# Nanobody changes at the surface of a peptidyl-prolyl cis-trans isomerase

The target is a peptidyl-prolyl cis-trans isomerase from Actinomycetes.

Target sequence: MENMNVSGEFGRKPTLEFTDSTPSDELLVEVLHEGDGQVVEPGDTIHCHYLGQVWDGNVFDNSYDRGAPLSFQIGVGMVIPGWDEGLVGKRVGDRVLLSIPAELGYGERGVPQAGIPGGATLVFVTDILGVN

Starting nanobody, numbered sequentially along the chain: EVQLVESGGGVVQPGGSLRLSCAASGFPSGGYINYWYRQAAGIERELIATIYSNGNTDYVDSVKGRFTISRDNSENTMYLQMNSLRAEDTGLYYCARRLSLLLPYIYWGQGTLVTVSS

Here is the predicted structure of the unmutated complex.
Amino acid sequence: MENMNVSGEFGRKPTLEFTDSTPSDELLVEVLHEGDGQVVEPGDTIHCHYLGQVWDGNVFDNSYDRGAPLSFQIGVGMVIPGWDEGLVGKRVGDRVLLSIPAELGYGERGVPQAGIPGGATLVFVTDILGVN
Amino acid sequence: EVQLVESGGGVVQPGGSLRLSCAASGFPSGGYINYWYRQAAGIERELIATIYSNGNTDYVDSVKGRFTISRDNSENTMYLQMNSLRAEDTGLYYCARRLSLLLPYIYWGQGTLVTVSS
Repeated sequence: MENMNVSGEFGRKPTLEFTDSTPSDELLVEVLHEGDGQVVEPGDTIHCHYLGQVWDGNVFDNSYDRGAPLSFQIGVGMVIPGWDEGLVGKRVGDRVLLSIPAELGYGERGVPQAGIPGGATLVFVTDILGVN
Repeated sequence: EVQLVESGGGVVQPGGSLRLSCAASGFPSGGYINYWYRQAAGIERELIATIYSNGNTDYVDSVKGRFTISRDNSENTMYLQMNSLRAEDTGLYYCARRLSLLLPYIYWGQGTLVTVSS
């Protein structure tokens, strides 16, 4: 993805480095590592490791340090829209890089107490570990 | 299945203290956002305290300085320390849990009653 780099292997905590403080205002989706598993469809329960970081800012959440993946139903409005739009159609085994503008994330309000300013563009690295 | 069970409610005089506990079971991992809500008679359920996965806390003004939300290292038990209790603190107290900022769904406990009276 232009203006940033991701280091690390599928299944392990990544490190993000930014070369520009100005993110895209659009949802950008890049598959960093291609899996060969089942295609994710709307309504599926998926299991993911992830790291979430404010563009050129702080990491606000990650599942790698917790040692347990997040499980949830995708494509049904249970997660922020940028995840629903970015992960449907991906495969088990994919590492997906998401750049999510605020309107598809936490909006102009943000979640400042959790380290997400209003209007923030969010970057996620998401490892899709399984589908049920 | 996931479960939240509050305890520690009771009757206390004005100016007294109580410590509420919330036992969590069946949850898959840590990193949760934990809440305490309360509901007085005739009033909508009110969020009063939050502890985020990063440890930051937030409080409604009416309890700030008097109430403290905390959790143990395992995140299997959450607490609300209530000091300098007032009659208007009387109500049913609920713990609640959200798995992640990504997920809007909130799991609820059944509540524990706190009565502040002489």

All structures and binding outcomes here are predicted rather than measured.

## CDR3 and the aromatic pocket

The first step, Leu102Trp in the binder's CDR3 loop, is disfavored by the calculation. Leu102 sits in a pocket lined by target Tyr50, Ile80, Trp83 and Phe124, and its backbone hydrogen-bonds to target Tyr106. With tryptophan, no reliable binding arrangement emerges, suggesting that the double ring is too large.

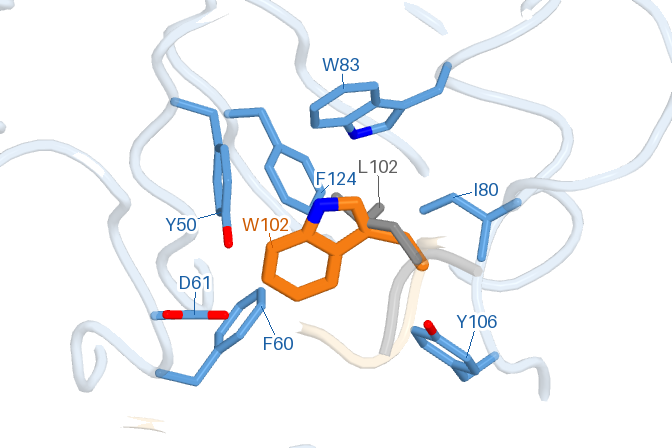
Leu102Trp, with the old side chain in gray, the new one in orange, and target residues including Tyr50, Trp83 and Phe124 in blue. Each close-up shows one of several predicted models, with close polar atoms joined by dashes; the text goes by what most predictions agree on, which may be fewer bonds.

Leu102Gln makes little difference to the calculation, so the starting design remains the baseline, the best design so far. Glutamine keeps the pocket contacts and adds a backbone hydrogen bond with target Ile80. The pocket apparently tolerates a polar side chain of roughly leucine's size.

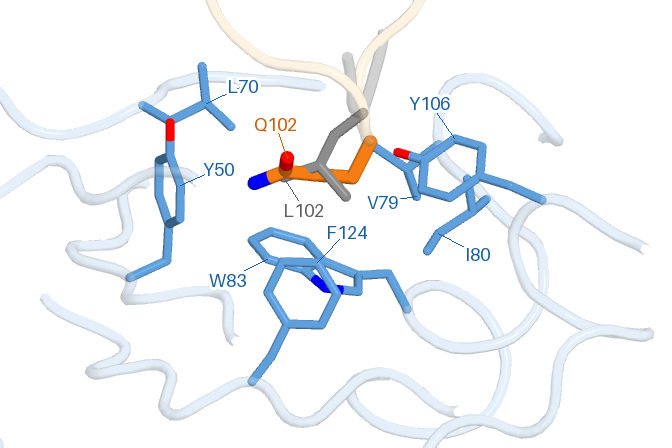
Leu102Gln among target Tyr50, Ile80, Trp83, Tyr106 and Phe124.

## CDR1 and CDR2 near target Arg66 and Gln113

The calculation favors Pro28Thr in CDR1, which enters the baseline. Either residue only grazes target Ala68. Elsewhere, the backbone of binder Ser29 gains a hydrogen bond to target Arg66, while binder Asp58 loses contact with target Gln113. Removing proline's constraint may let the loop settle differently.

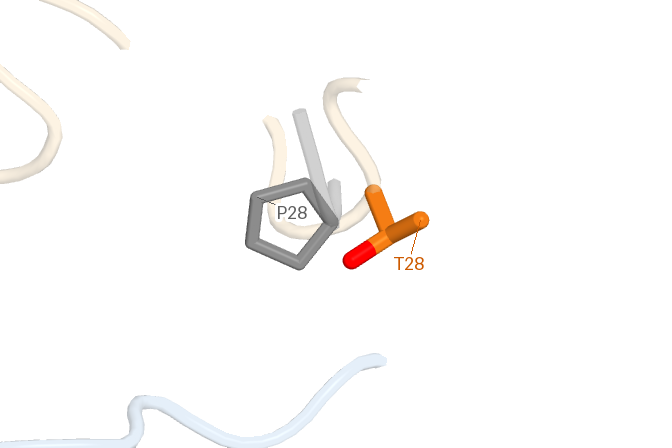
Pro28Thr, with no target residue near enough to be drawn.

Tyr52Ile and Asn54Glu, made together in CDR2, are strongly disfavored. In the baseline, Tyr52 lies against target Val111, Gln113 and Ala114, and Asn54 hydrogen-bonds to the backbone of that glutamine. The variant cannot be placed with confidence. Losing the broad ring or replacing an amide with a negative charge could be responsible, but the step does not separate them.

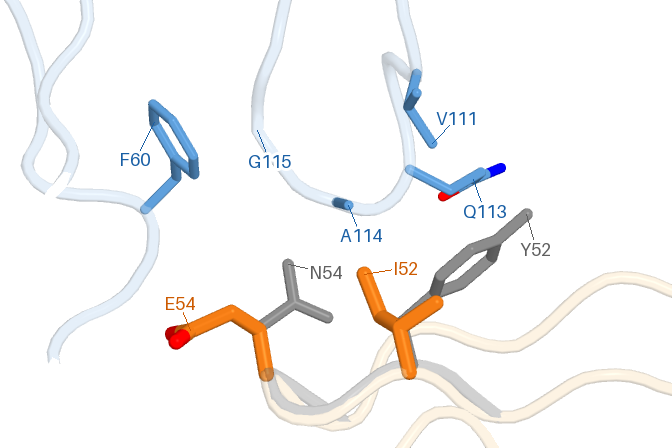
Tyr52Ile and Asn54Glu laid onto the earlier design's pose, beside target Val111, Gln113 and Ala114.

Gly30Trp in CDR1 is disfavored by the calculation. The backbones of binder Gly30 and Ser29 both hydrogen-bond to target Arg66 before the change. Afterward these bonds are gone, and the tryptophan only brushes target Asp65 and Arg66, probably too little to compensate.

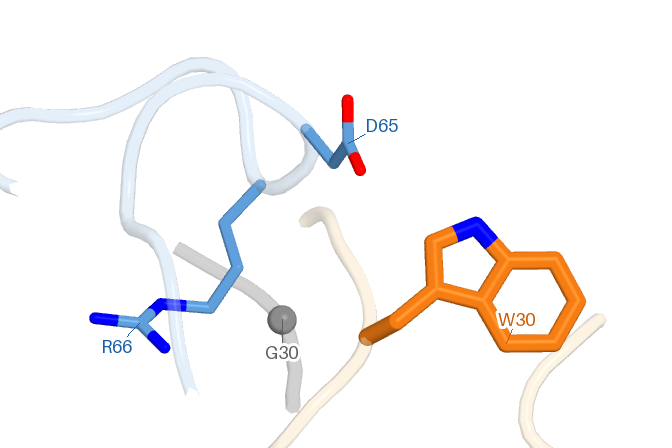
Gly30Trp near target Asp65 and Arg66, with the old binder laid onto the new pose.

## The pocket and the target's Met78 loop

Back in CDR3, the calculation disfavors Leu102Met. Methionine keeps the contacts with target Ile80, Trp83, Phe124 and Tyr106 but loses Tyr50, while binder Leu101 gains contact with target Ala114. The flexible, unbranched chain may fit the pocket less snugly.

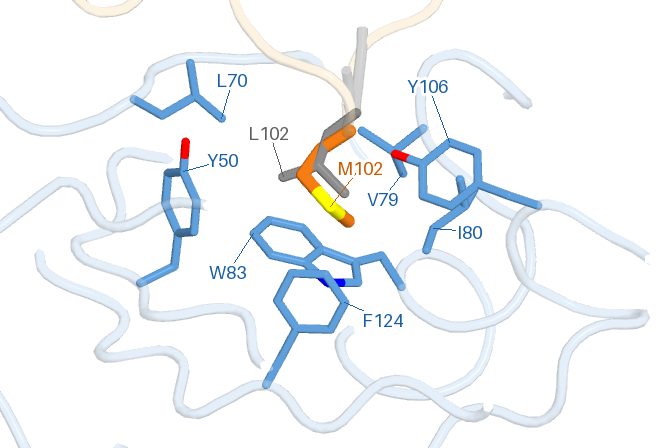
Leu102Met among target Tyr50, Ile80, Trp83 and Phe124.

Ser29Phe in CDR1 and Pro104Tyr in CDR3 are favored as a pair, and both are carried forward. Pro104 rests only on target Met78, whereas Tyr104 spreads over target Gly77, Met78, Val79 and Ile80 and forms a backbone-to-backbone hydrogen bond with Met78. Tyrosine offers a wider surface and a backbone NH, which proline lacks.

Phe29 has no stable partner, and binder positions 29 and 30 lose their bonds to target Arg66. Meanwhile, binder Tyr32 and Leu99 gain contact with target Arg66 and Leu70, respectively, and binder Ser100 gains a hydrogen bond to target Tyr50. This step alone cannot assign the benefit to either change.

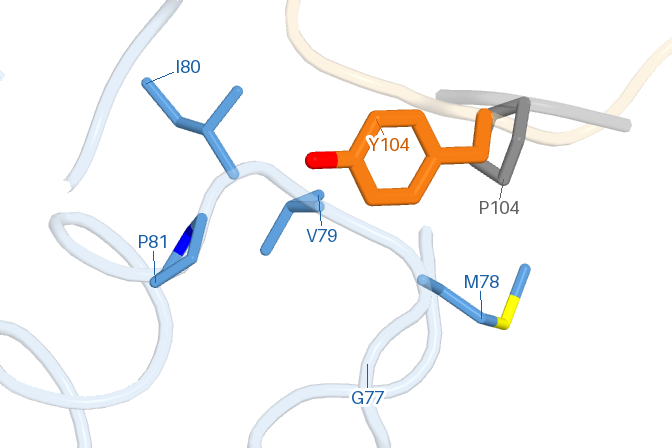
Pro104Tyr beside target Gly77, Met78, Val79, Ile80 and Pro81.

The neighboring CDR3 change Tyr105Pro is disfavored. Both residues contact target Met78, but binder Leu102 loses target Leu70 and Val79, and binder Leu103 loses target Met78. Proline's restricted backbone may shift the preceding stretch of the loop.

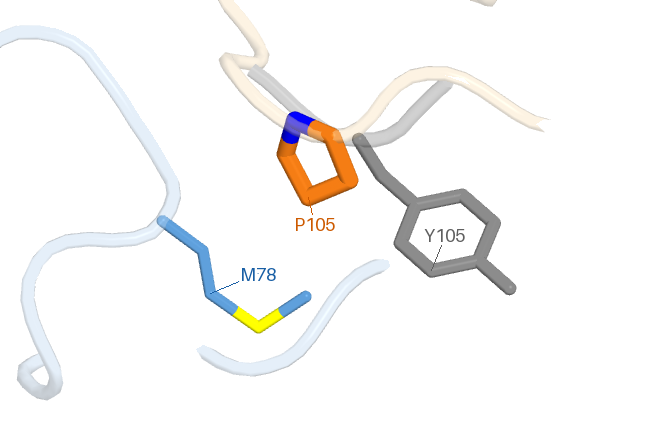
Tyr105Pro beside target Met78.

## CDR3 across the pocket and its rim

The calculation is indifferent to Leu99Ile, and the baseline keeps leucine. Both isomers lean on target Leu70, consistent with their similar size and hydrophobicity. Binder Tyr104 loses contact with target Gly77 at no evident cost.

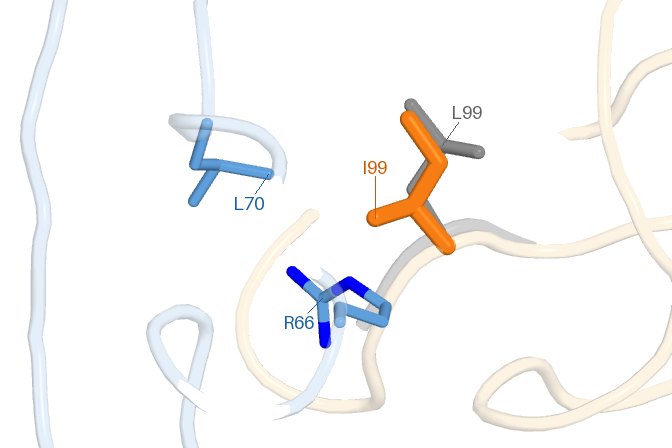
Leu99Ile near target Arg66 and Leu70.

Ser100Gly is strongly disfavored by the calculation. Serine hydrogen-bonds to target Tyr50 and Asp61, whereas the glycine variant yields no dependable model of the complex. Glycine removes the hydroxyl and loosens the backbone, and either effect could matter.

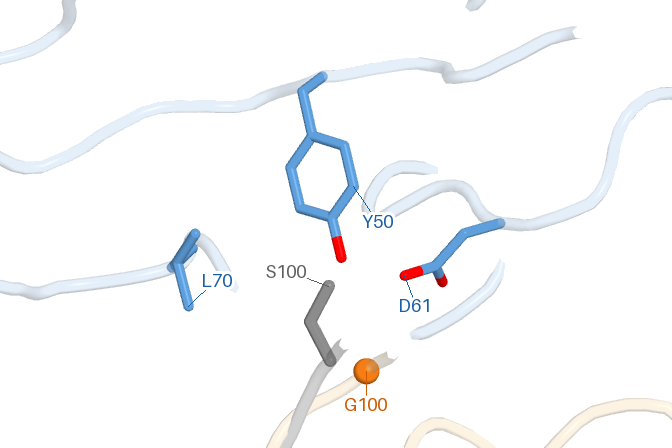
Ser100Gly near target Tyr50, Asp61 and Leu70.

The calculation heavily disfavors Tyr104Ala. The backbone bond with target Met78 survives, but the packing along target Gly77 to Ile80 disappears. Binder Asn56 and Leu103 also stop resting against target Gln113 and Met78, respectively. The tyrosine side chain therefore appears important, and the backbone bond alone seems insufficient.

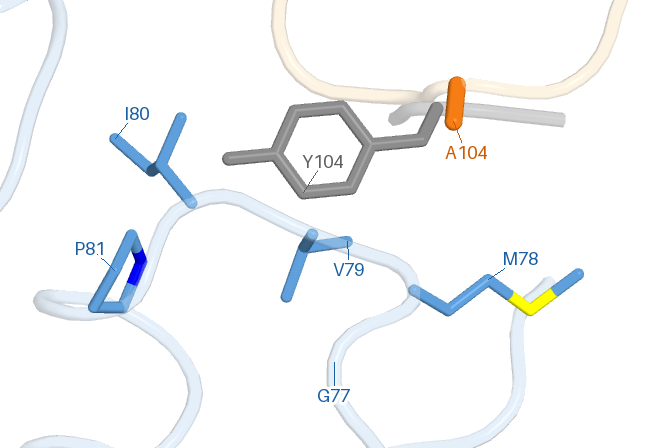
Tyr104Ala beside target Gly77, Met78, Val79 and Ile80.

Leu102Phe is disfavored. Phenylalanine retains all of leucine's contacts, which in this baseline include target Leu70, Val79 and the backbone bond with Ile80. However, binder Ser100 loses its bond to target Tyr50, and binder Tyr104 loses target Gly77. The larger ring may fit only by displacing its neighbors.

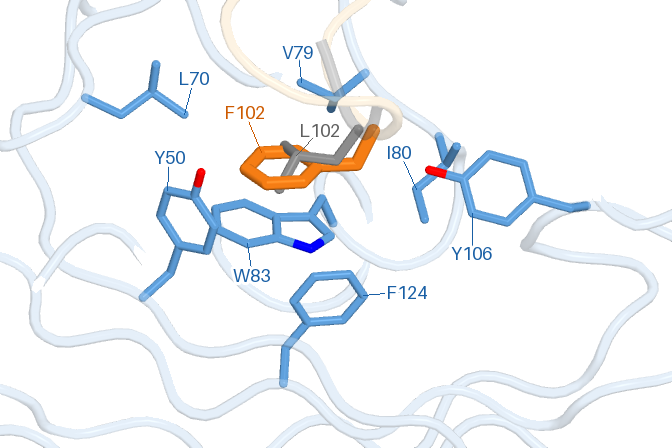
Leu102Phe among target Tyr50, Leu70, Val79, Ile80, Trp83 and Phe124.

One position earlier, Leu101Asp is strongly disfavored. Leu101 lies against target Tyr106 and Val111, with its backbone hydrogen-bonded to that tyrosine. Aspartate leaves the binder's placement uncertain, plausibly because burying a charge against this largely nonpolar patch is costly.

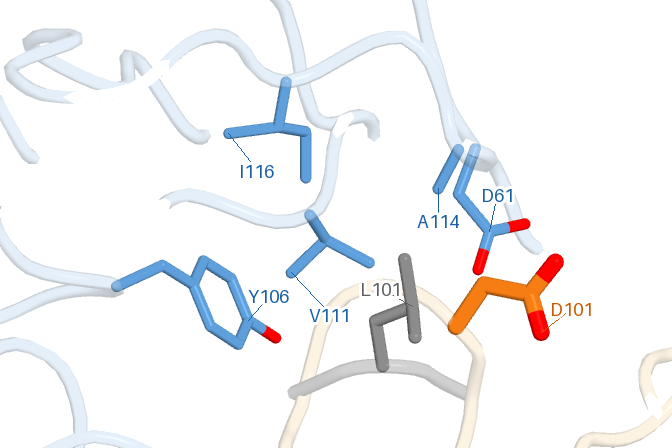
Leu101Asp near target Asp61, Tyr106, Val111 and Ile116.

Leu99Tyr is neither favored nor disfavored, and it is not carried forward. Leucine contacts only target Leu70. Tyrosine also reaches target Tyr50, Arg66 and Pro69, and it hydrogen-bonds to Arg66 and the target backbone at Ala68 and Leu70. The contacts do not explain why this richer network brings no predicted gain.

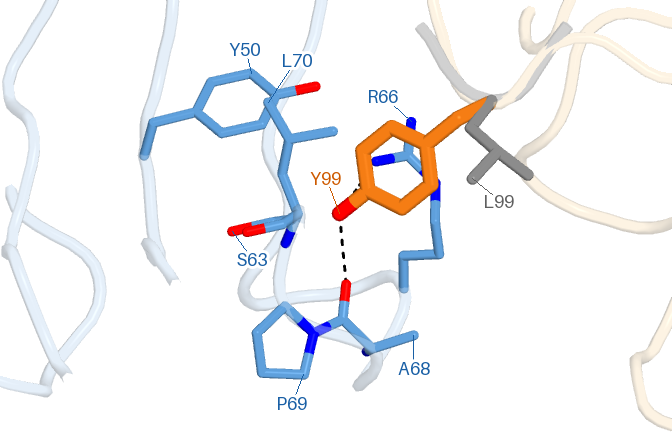
Leu99Tyr near target Tyr50, Arg66, Ala68, Pro69 and Leu70.

The calculation disfavors Leu101Ser by a wide margin. Where leucine covers target Tyr106 and Val111, serine gives no trustworthy complex. Since neutral serine and charged aspartate both fare badly, the loss of leucine's hydrophobic bulk is a likelier common cause than charge.

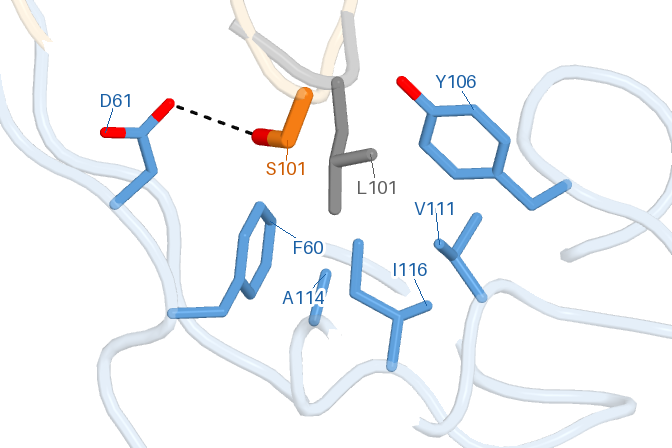
Leu101Ser near target Phe60, Tyr106, Val111 and Ile116.

Combining Leu99Asp with Leu102Gln is strongly disfavored. In the baseline, both leucines touch target Leu70 and Leu102 fills the pocket, but the variant has no reliable placement. Glutamine's earlier tolerance points toward the charge at binder position 99. That result comes from a different baseline, however, so neither change is isolated here.

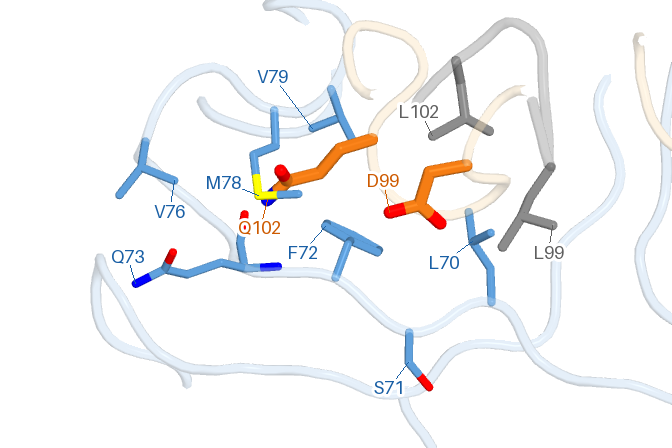
Leu99Asp and Leu102Gln laid onto the earlier design's pose, with target Leu70, Phe72, Met78 and Val79.

## CDR1 beside target Arg66

Gly31Ser is favored by the calculation and joins the baseline. Both residues make only glancing contact with target Arg66, so contacts do not account for the gain. Serine may steady the loop by restricting its backbone.

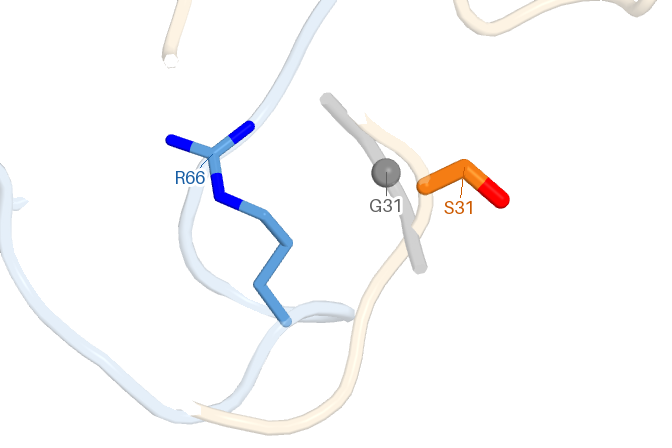
Gly31Ser beside target Arg66.

## The interface as a whole

The best design carries Pro28Thr, Ser29Phe, Gly31Ser and Pro104Tyr. The calculation strongly favors it over the starting nanobody and models its interface with confidence.

Final sequence: EVQLVESGGGVVQPGGSLRLSCAASGFTFGSYINYWYRQAAGIERELIATIYSNGNTDYVDSVKGRFTISRDNSENTMYLQMNSLRAEDTGLYYCARRLSLLLYYIYWGQGTLVTVSS

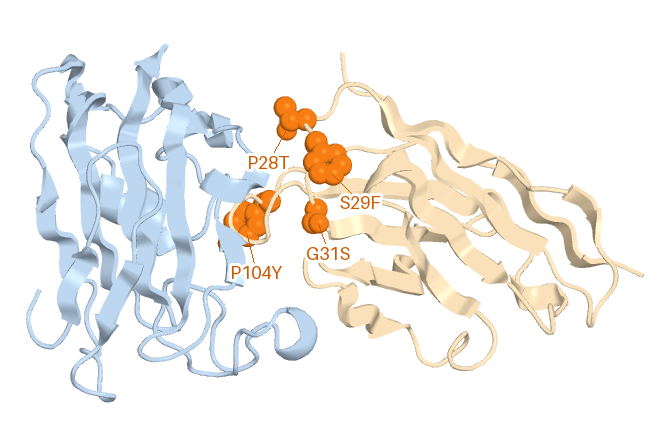
The whole final complex, with the target in pale blue, the binder in pale orange and the side chains that differ from the start as orange spheres.

The predictions favor an interface built around the binder's CDR3. Position 102 suits a medium-sized side chain in the aromatic pocket: leucine serves, glutamine matches it in the starting design, and methionine, phenylalanine and tryptophan fall short. Position 101 prefers hydrophobic leucine against target Tyr106 and Val111, and position 100 prefers serine bonded to target Tyr50 and Asp61. Tyrosine at 104 covers the target's Met78 loop, alongside binder Leu103, which is never varied. Position 99 accepts leucine, isoleucine or tyrosine against target Leu70.

Around this core, the predictions favor keeping the binder's Tyr52 and Asn54 pair near target Gln113, with small hydroxyl-bearing residues at CDR1 positions 28 and 31. In the binder, they argue against tryptophan at 30, glycine at 100, small polar or charged residues at 101, aromatic rings at 102, alanine at 104, proline at 105 and, less certainly, a negative charge at 99.